Substitutions in a helical minibinder against the ferric uptake regulation protein of Thioalkalivibrio

The target was the ferric uptake regulation protein (Fur) from Thioalkalivibrio, a member of a well-known family of metal-responsive repressors that control iron uptake genes. The sequence modelled may be only one domain of the protein.

Target sequence: MTSTAHSHSPADIDQALADAERVCTRRGARLTEQRRRILEQILRTDGVIKAYDLIHALSSDDHSIKPPTVYRTLAFLLEQGLIHRIESLNGFVACSHPGERHESALMICDGCGQITEFHTPEPATQALEAQATAQGFAIDSRMVELHGHCADCRNA

The binder was a helical minibinder of 86 residues.

Starting binder sequence: NEKKEKAKAYIRRLYELFRENEDSEEFKIMFEAMEEAAERGDKKALKETLRELLELMEEEGEGGGYSEEIEEEALKAFKIFMKLLA

Modelled complex:
Amino acid sequence: MTSTAHSHSPADIDQALADAERVCTRRGARLTEQRRRILEQILRTDGVIKAYDLIHALSSDDHSIKPPTVYRTLAFLLEQGLIHRIESLNGFVACSHPGERHESALMICDGCGQITEFHTPEPATQALEAQATAQGFAIDSRMVELHGHCADCRNA
Amino acid sequence: NEKKEKAKAYIRRLYELFRENEDSEEFKIMFEAMEEAAERGDKKALKETLRELLELMEEEGEGGGYSEEIEEEALKAFKIFMKLLA
Repeated sequence: MTSTAHSHSPADIDQALADAERVCTRRGARLTEQRRRILEQILRTDGVIKAYDLIHALSSDDHSIKPPTVYRTLAFLLEQGLIHRIESLNGFVACSHPGERHESALMICDGCGQITEFHTPEPATQALEAQATAQGFAIDSRMVELHGHCADCRNA
Repeated sequence: NEKKEKAKAYIRRLYELFRENEDSEEFKIMFEAMEEAAERGDKKALKETLRELLELMEEEGEGGGYSEEIEEEALKAFKIFMKLLA
């Protein structure tokens, strides 16, 4: 199981944007320049970014992006599986493995805000599915958010 | 504070009414941004987001637009937000 912290070098950001473009193309969608700019801002953010913060970050340059475009682009990026919604924080983080068919879990440090993504282990997924099946419940969607404290915040 | 929590409660109430007629990810994100603006006391952002919502309601969706009840609640929310944020 691979864990990925959401802090990126410039080279990592360029690679993530190229990967996102390939995912969009494979799905019959287009990562337009404006969608690319918004995703890049999310990738440059350590931890979660909220729509409010994204709008403010993008409204101060020569090519400011209007809020409705940000809302629509976030919806697009979610649909393409390029970002995750963090329900508990009403925010977003870039997906570490876009285009992969797997279930992700997020560890959220309540001390520093660090986000770590990992694949939900298959035995855990199977246990949840077995419990749901035993009760006749059909799982339509799933998101695992774990709140806690990272090693640094626990040792402080 | 009490003003921020009251504003956020009205935003959530408006979202629940709006969701009955429009349940898109875009509108959910708009309301989340509005709620954050209220939390931060960002009067300008809150006014602009409410204006965007009202303009959307005028543009009509497929099937004849939004109910009179939702429009009334949106206008009430606007007046309350302006009062609370003044």

The site on the target combined greasy, aromatic and charged surface. Its helices supplied A51, Y52, I55, H56, P67, P68, Y71, R72, L74, A75 and L78, its strands R85, N90 and F92, and its loops K50, S64, K66 and E87. Basic residues (K50, K66, R72, R85) therefore surrounded two tyrosines and an apolar floor, with E87 as an acidic exception.

In the starting binder, helix 2 made most of the contacts. Its E25 and E32 formed salt bridges with target R85, E26 with R72, K28 with E87 and E36 with K50, while I29 lay against Y71, L74, A75 and F92. The loop residue D42 and E52 on helix 3 completed the interface.

Every structure and every outcome below was computed by a prediction model, and none has been confirmed by experiment. Each mutant was compared with the reference, meaning the best design up to that point.

1. The first mutant carried three substitutions on helix 2 of the binder: E25->K, E26->S and K28->S. It was predicted to bind more weakly than the reference, which stayed unchanged. E25 had packed on target A75 and L78 and paired with R85; K25 kept the packing but lost the salt bridge. S26 still touched Y71 and R72 without the former ionic link to R72, and S28 exchanged the salt bridge with E87 for a hydrogen bond to R85. A likely reason is the loss of acidic partners for the target's arginines, although the three effects cannot be separated.

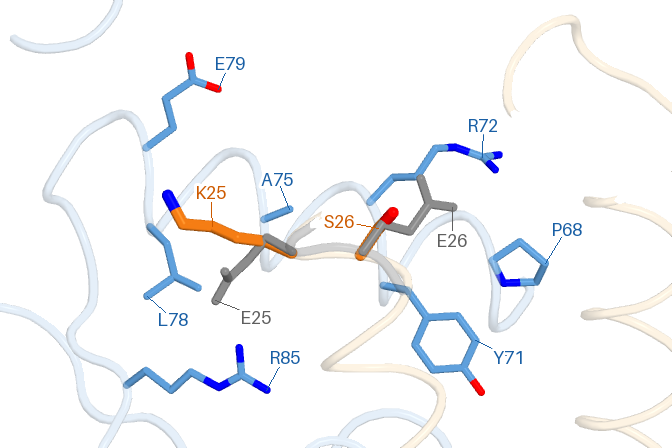
Close-up of E25->K and E26->S near target residues Y71, R72, A75, L78 and R85, with the old side chains in gray, the new ones in orange and the target's residues in blue. The close-ups each come from a single predicted structure, whose polar contacts are dashed; the text follows the consensus of the predictions, so the two can differ.

2. The second mutant combined E32->D, E35->K and R40->T, all on helix 2. The combination was computed to be highly unfavorable, and the reference was kept. In the reference, E32 paired with target R85 and packed on N90, E35 only grazed N90, and R40 lay on Y52 and paired with D53. The model did not settle on a reliable placement for the mutant, so its new contacts cannot be read. Aspartate keeps the charge of E32 but is shorter, and may have reached R85 less well; the other two substitutions could equally have contributed.

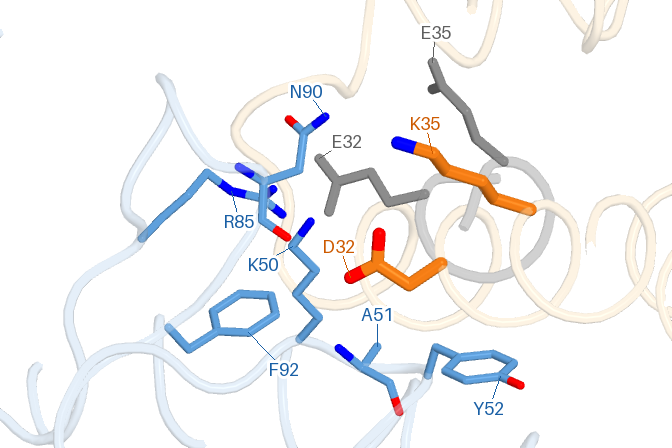
Close-up of E32->D and E35->K, with the mutant laid onto the earlier design's pose, near target residues K50, Y52, R85 and N90.

3. The third mutant joined E25->R and E32->G on helix 2 with D42->A in the following loop. Predicted binding was far weaker, and the reference did not change. E25 and E32 had both formed salt bridges with target R85, while D42 had hydrogen-bonded to Y52 and H56. No dependable arrangement was obtained for the mutant. The simplest inference is that R85 lost both acidic partners and faced a like charge at position 25, but the share due to D42->A is unknown.

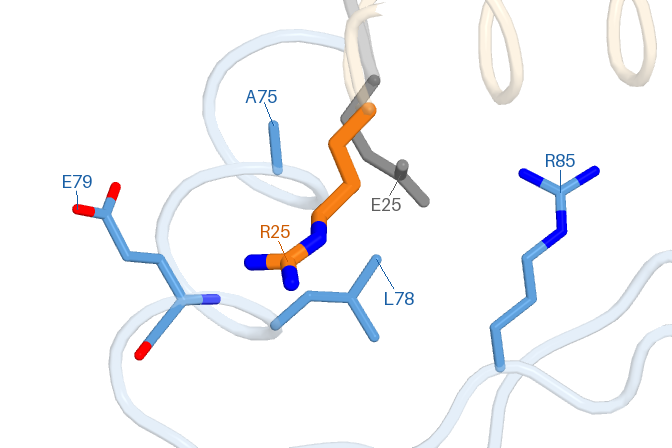
Close-up of E25->R near target residues A75, L78, E79 and R85.

4. The fourth mutant contained E25->N and A37->E on helix 2, together with D42->N in the loop. It was predicted to be severely damaging, so the reference was retained. E25 had supplied a salt bridge to target R85, the small A37 had rested on Y52, and D42 had bonded to Y52 and H56. Again the predicted placement was too uncertain to show what replaced these contacts. Asparagine is neutral and cannot form a salt bridge with R85, which may be part of the explanation; no single substitution can be held responsible.

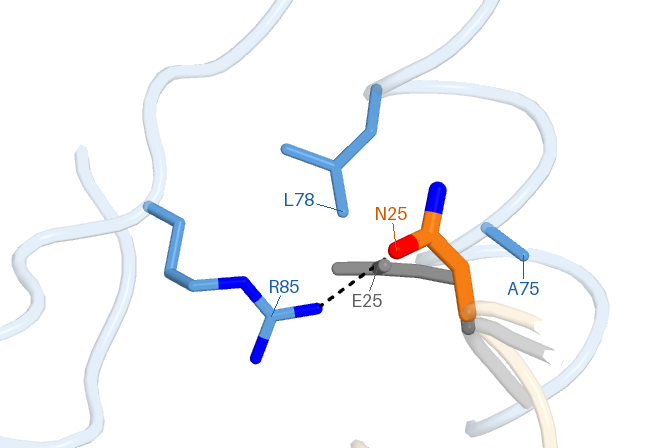
Close-up of E25->N near target residues A75, L78 and R85.

5. The fifth mutant brought together K28->D, I29->F and E36->D, all on helix 2. It was computed to be strongly unfavorable, and the reference stood. K28 had paired with target E87 while lying close to the like-charged R85, I29 had filled the apolar area formed by Y71, L74, A75 and F92, and E36 had paired with K50. The new contacts could not be resolved. One plausible factor is that D28 would place a negative charge near E87, although the bulkier F29 may have mattered as well.

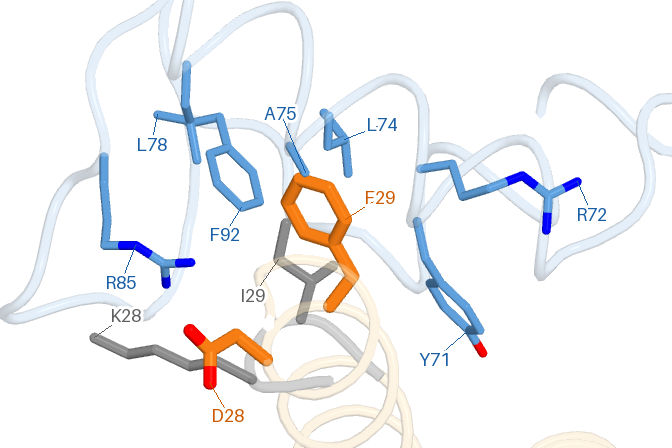
Close-up of I29->F and K28->D, with the mutant laid onto the earlier design's pose, near target residues Y71, L74, A75, R85 and F92.

6. The sixth mutant paired E26->H and M30->F on helix 2 with D42->E in the loop. Its predicted binding was much weaker, leaving the reference as before. E26 had packed on target Y71 and R72 and formed a salt bridge with R72, M30 had covered Y71, and D42 had bonded to Y52 and H56. The mutant's position on the target remained unclear. Histidine lacks the negative charge that E26 offered R72, a possible cause, but the old contacts alone cannot rank the three changes.

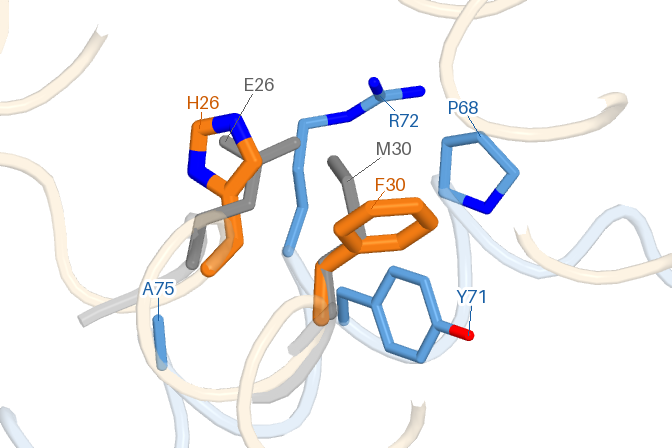
Close-up of E26->H and M30->F near target residues P68, Y71, R72 and A75.

7. The seventh mutant carried A33->L and R40->H on helix 2, and E52->D on helix 3. It was predicted to bind more tightly, and all three substitutions passed into the new reference. A33 had touched only target Y71, whereas L33 packed on A51, Y52, I55 and P67. H40 kept the contact with Y52 but not the salt bridge with D53. D52 stayed on P68 and added a hydrogen bond to Y71 and a salt bridge with R72. Unchanged E48 also gained packing on P67 and a salt bridge with K66. The larger apolar side chain at position 33 probably suited this greasy pocket, but its effect was not isolated.

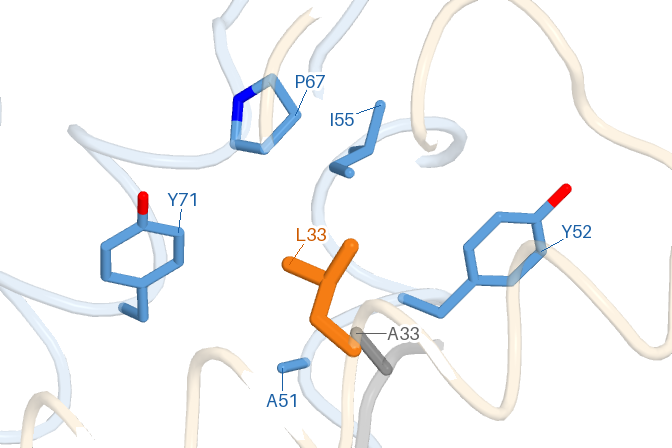
Close-up of A33->L near target residues A51, Y52, I55, P67 and Y71.

8. The eighth mutant combined K6->E on helix 1 with K28->Q and E36->Q on helix 2. It was predicted to be tolerated, with binding about equal to that of the reference, which was not replaced. Position 6 had no steady contact with the target before or after. Q28 lost the salt bridge with E87 and made only slight contact with R85. Q36 gave up its salt bridge with K50 yet still packed on K50 and Y52, and its side chain hydrogen-bonded to the backbone of Y52. That polar replacement may have offset the lost charge.

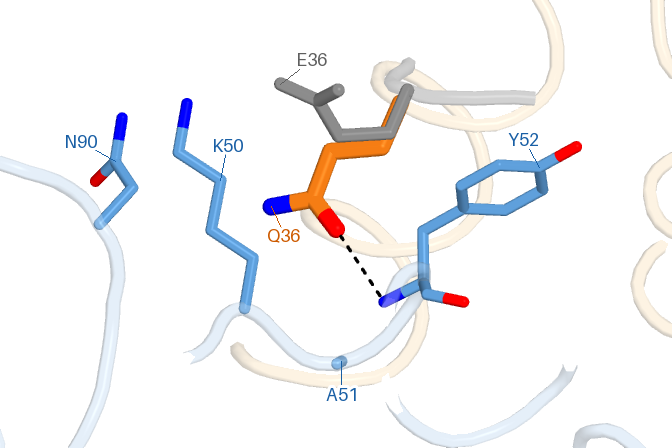
Close-up of E36->Q near target residues K50, A51, Y52 and N90.

9. The ninth mutant introduced E26->R on helix 2 with A45->F and E48->N on helix 3. It was predicted to be very harmful, and the reference remained in place. R26 still lay on target R72 but lost its salt bridge there and its contact with Y71. F45 gained packing on Y52, I55 and H56, while N48 lost both K66 and P67. Elsewhere, L33 left P67, D42 lost its bond to H56, and D52 lost its salt bridge with R72. Like charges at R26 and R72 offer a reasonable explanation, and the added aromatic contacts did not compensate.

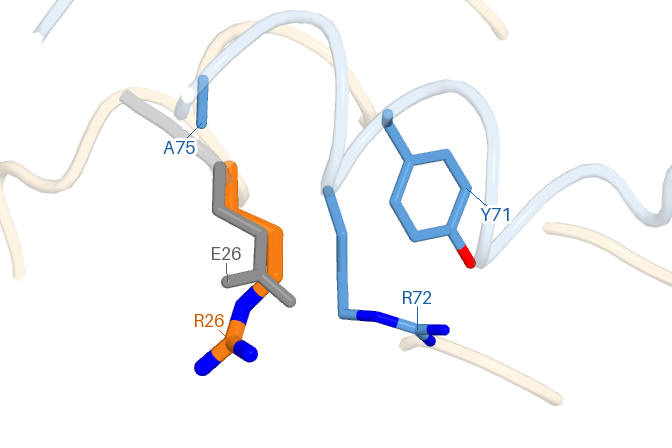
Close-up of E26->R near target residues Y71, R72 and A75.

10. The tenth mutant held E36->D on helix 2 and E48->Y and T49->W on helix 3. The set was computed to be unfavorable, and the reference was preserved. D36 kept the salt bridge with target K50 and the packing on Y52, but no longer packed on K50. Y48 lay on K66 and P67 without the earlier salt bridge to K66. W49 made no steady contact, where T49 had only brushed P67 and Y71. The lost charge pairing at position 48 may have contributed, though the contacts do not settle which change mattered most.

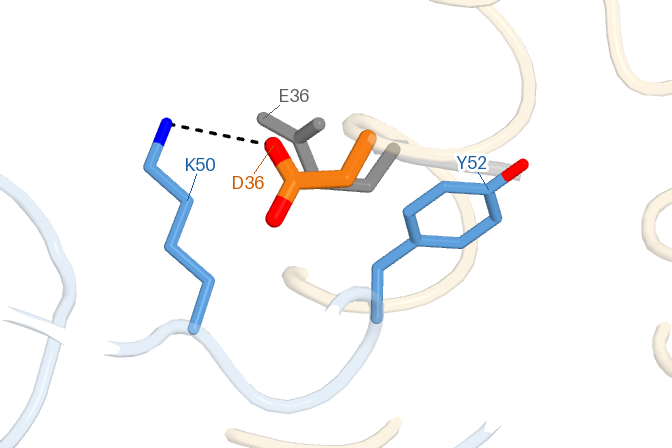
Close-up of E36->D near target residues K50 and Y52.

11. The eleventh mutant brought in M30->A and E36->Q on helix 2, and G63->K on helix 3. It was predicted to be harmless overall, roughly level with the reference, which was carried on unaltered. A30 still packed on target Y71 despite its smaller size. Q36 lost the salt bridge with K50 but kept its packing on K50 and Y52, and its side chain hydrogen-bonded to the backbone of A51 and Y52. K63, like G63, had no steady contact. D42 lost its bond to H56, while I29 gained A75 and L33 gained V70. These small gains and losses may simply have balanced.

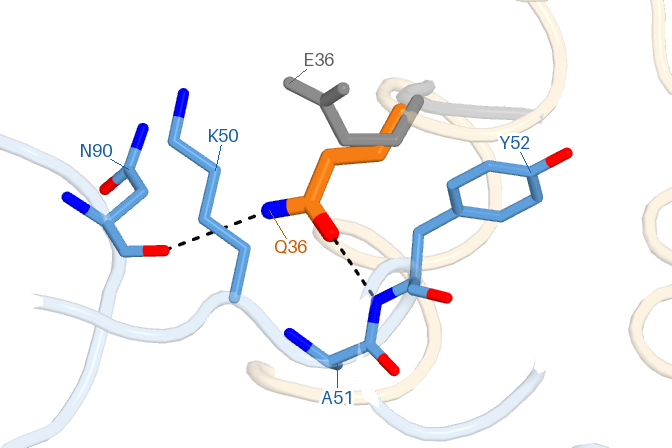
Close-up of E36->Q near target residues K50, A51, Y52 and N90.

12. The twelfth mutant contained E36->F on helix 2, D42->S in the loop and D52->A on helix 3. Predicted binding fell sharply, and the reference was maintained. E36 had paired with target K50, D42 had bonded to Y52 and H56, and D52 had joined P68, Y71 and R72 through packing, a hydrogen bond and a salt bridge. No trustworthy pose showed what the new side chains did. All three substitutions removed a negative charge from a site rich in basic residues, which probably hurt, but their separate costs are unknown.

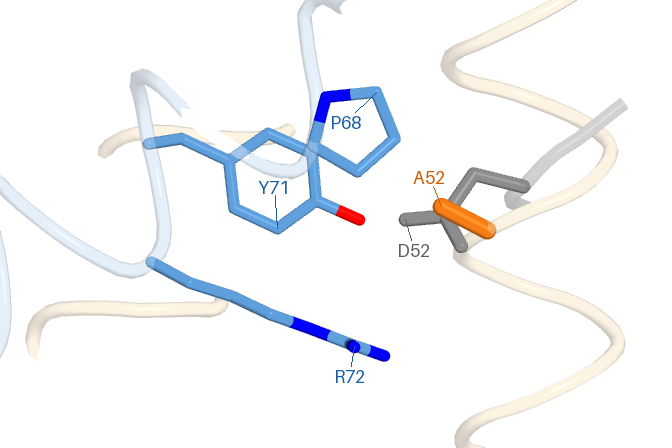
Close-up of D52->A near target residues P68, Y71 and R72.

13. The thirteenth mutant joined I29->L and H40->Y on helix 2 with D52->F on helix 3. It was predicted to be heavily damaging, and the reference continued unchanged. I29 had packed on target Y71, L74 and F92, H40 on Y52, and D52 had linked to Y71 and R72. The replacement contacts could not be established. Phenylalanine cannot form the salt bridge that D52 made with R72, a likely contributor. The milder change from isoleucine to leucine cannot be judged from this combination.

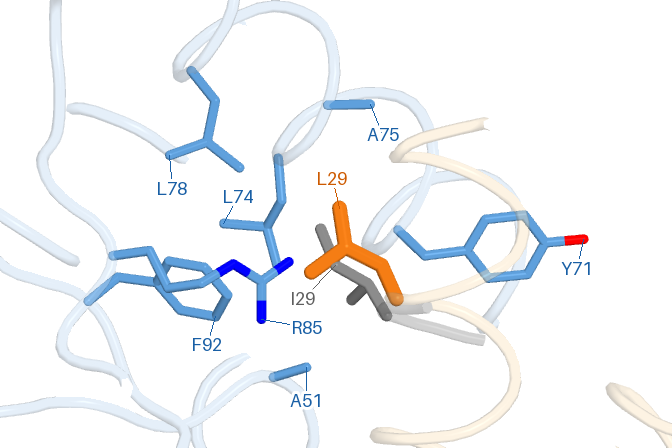
Close-up of I29->L near target residues Y71, L74, A75 and F92.

14. The fourteenth mutant combined K28->R and E36->K on helix 2 with D52->E on helix 3. It was computed to be markedly unfavorable, so the reference was held. K28 had paired with target E87, E36 with K50, and D52 with R72. The model gave no clear position for the mutant. K36 would bring a positive charge towards K50, the most obvious conflict, since the other two substitutions preserved charge. Whether R28 or E52 added to the loss remains open.

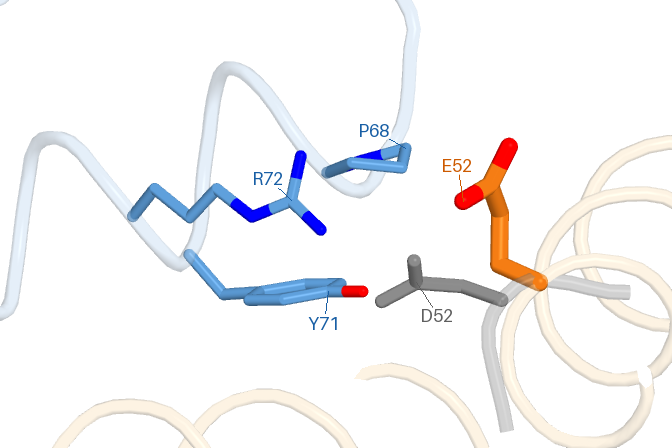
Close-up of D52->E near target residues P68, Y71 and R72.

15. The fifteenth mutant carried A37->L on helix 2, D42->E in the loop and I80->R on helix 4. It was predicted to be advantageous, and all three substitutions entered the new reference. L37 stayed on target Y52, as A37 had. E42 kept the hydrogen bonds to Y52 and H56, though not the packing on Y52. R80, like I80, had no steady contact with the target. Elsewhere, L33 and T49 gained packing on Y71, while E36 lost its packing on K50. Greater apolar bulk beside Y52 may have helped, but the individual contributions were not separated.

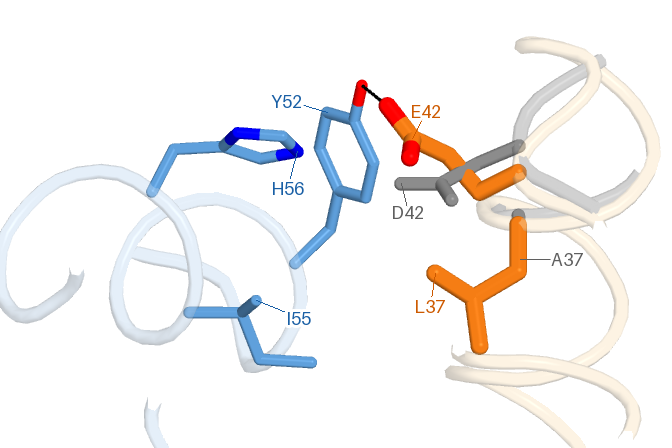
Close-up of D42->E and A37->L near target residues Y52, I55 and H56.

The best design overall was this last mutant, with A33->L, A37->L, R40->H, D42->E, E52->D and I80->R relative to the start. It was predicted to bind far more tightly than the starting binder, and the model placed its interface with confidence.

Final binder sequence: NEKKEKAKAYIRRLYELFRENEDSEEFKIMFELMEELAEHGEKKALKETLRDLLELMEEEGEGGGYSEEIEEEALKAFKRFMKLLA

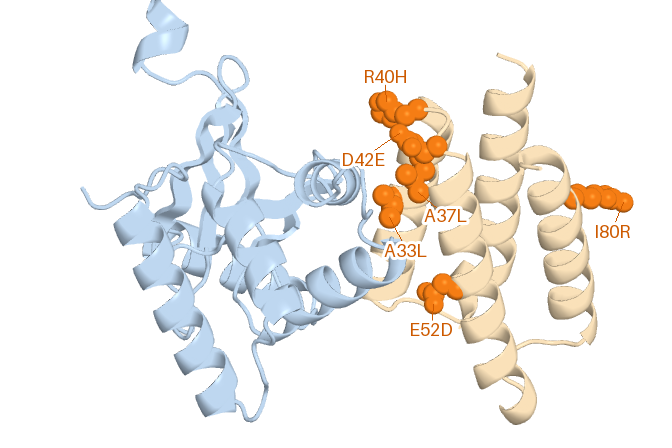
The whole final complex, with the target in pale blue, the binder in pale orange and the side chains that differ from the start shown as orange spheres.

Taken together, the predictions favor a binder whose helix 2 presents acids to the target's basic residues and apolar side chains to the surface between them. Glutamate at positions 25 and 32, facing R85, and at 26, facing R72, was never replaced without a predicted loss, though always in combination. Position 36, beside K50 and Y52, accepted glutamate or glutamine; mutants with aspartate, phenylalanine or lysine there fared worse. At position 28, lysine and glutamine were both compatible with the better predictions, so the salt bridge with E87 seems dispensable.

Among the apolar positions, leucine at 33 and 37 appeared in the improved designs, against the surface around Y52, and isoleucine at 29 is best kept, since mutants with phenylalanine or leucine there scored poorly. Position 30 tolerated alanine. Histidine at 40 was compatible with improvement.

At the loop and helix 3, an acid at 42 is the safer choice for Y52 and H56, although glutamate there appeared in both a poor and a good combination. Aspartate at 52 is favored for Y71 and R72, and glutamate at 48 is best retained beside P67 and P68. The changes to avoid first are positive charges facing R85, R72 or K50, and the loss of several acids at once. Positions 6, 63 and 80, which lack steady contact with the target, appear freer to vary. Because every mutant carried several substitutions, these preferences remain provisional until each is tested alone.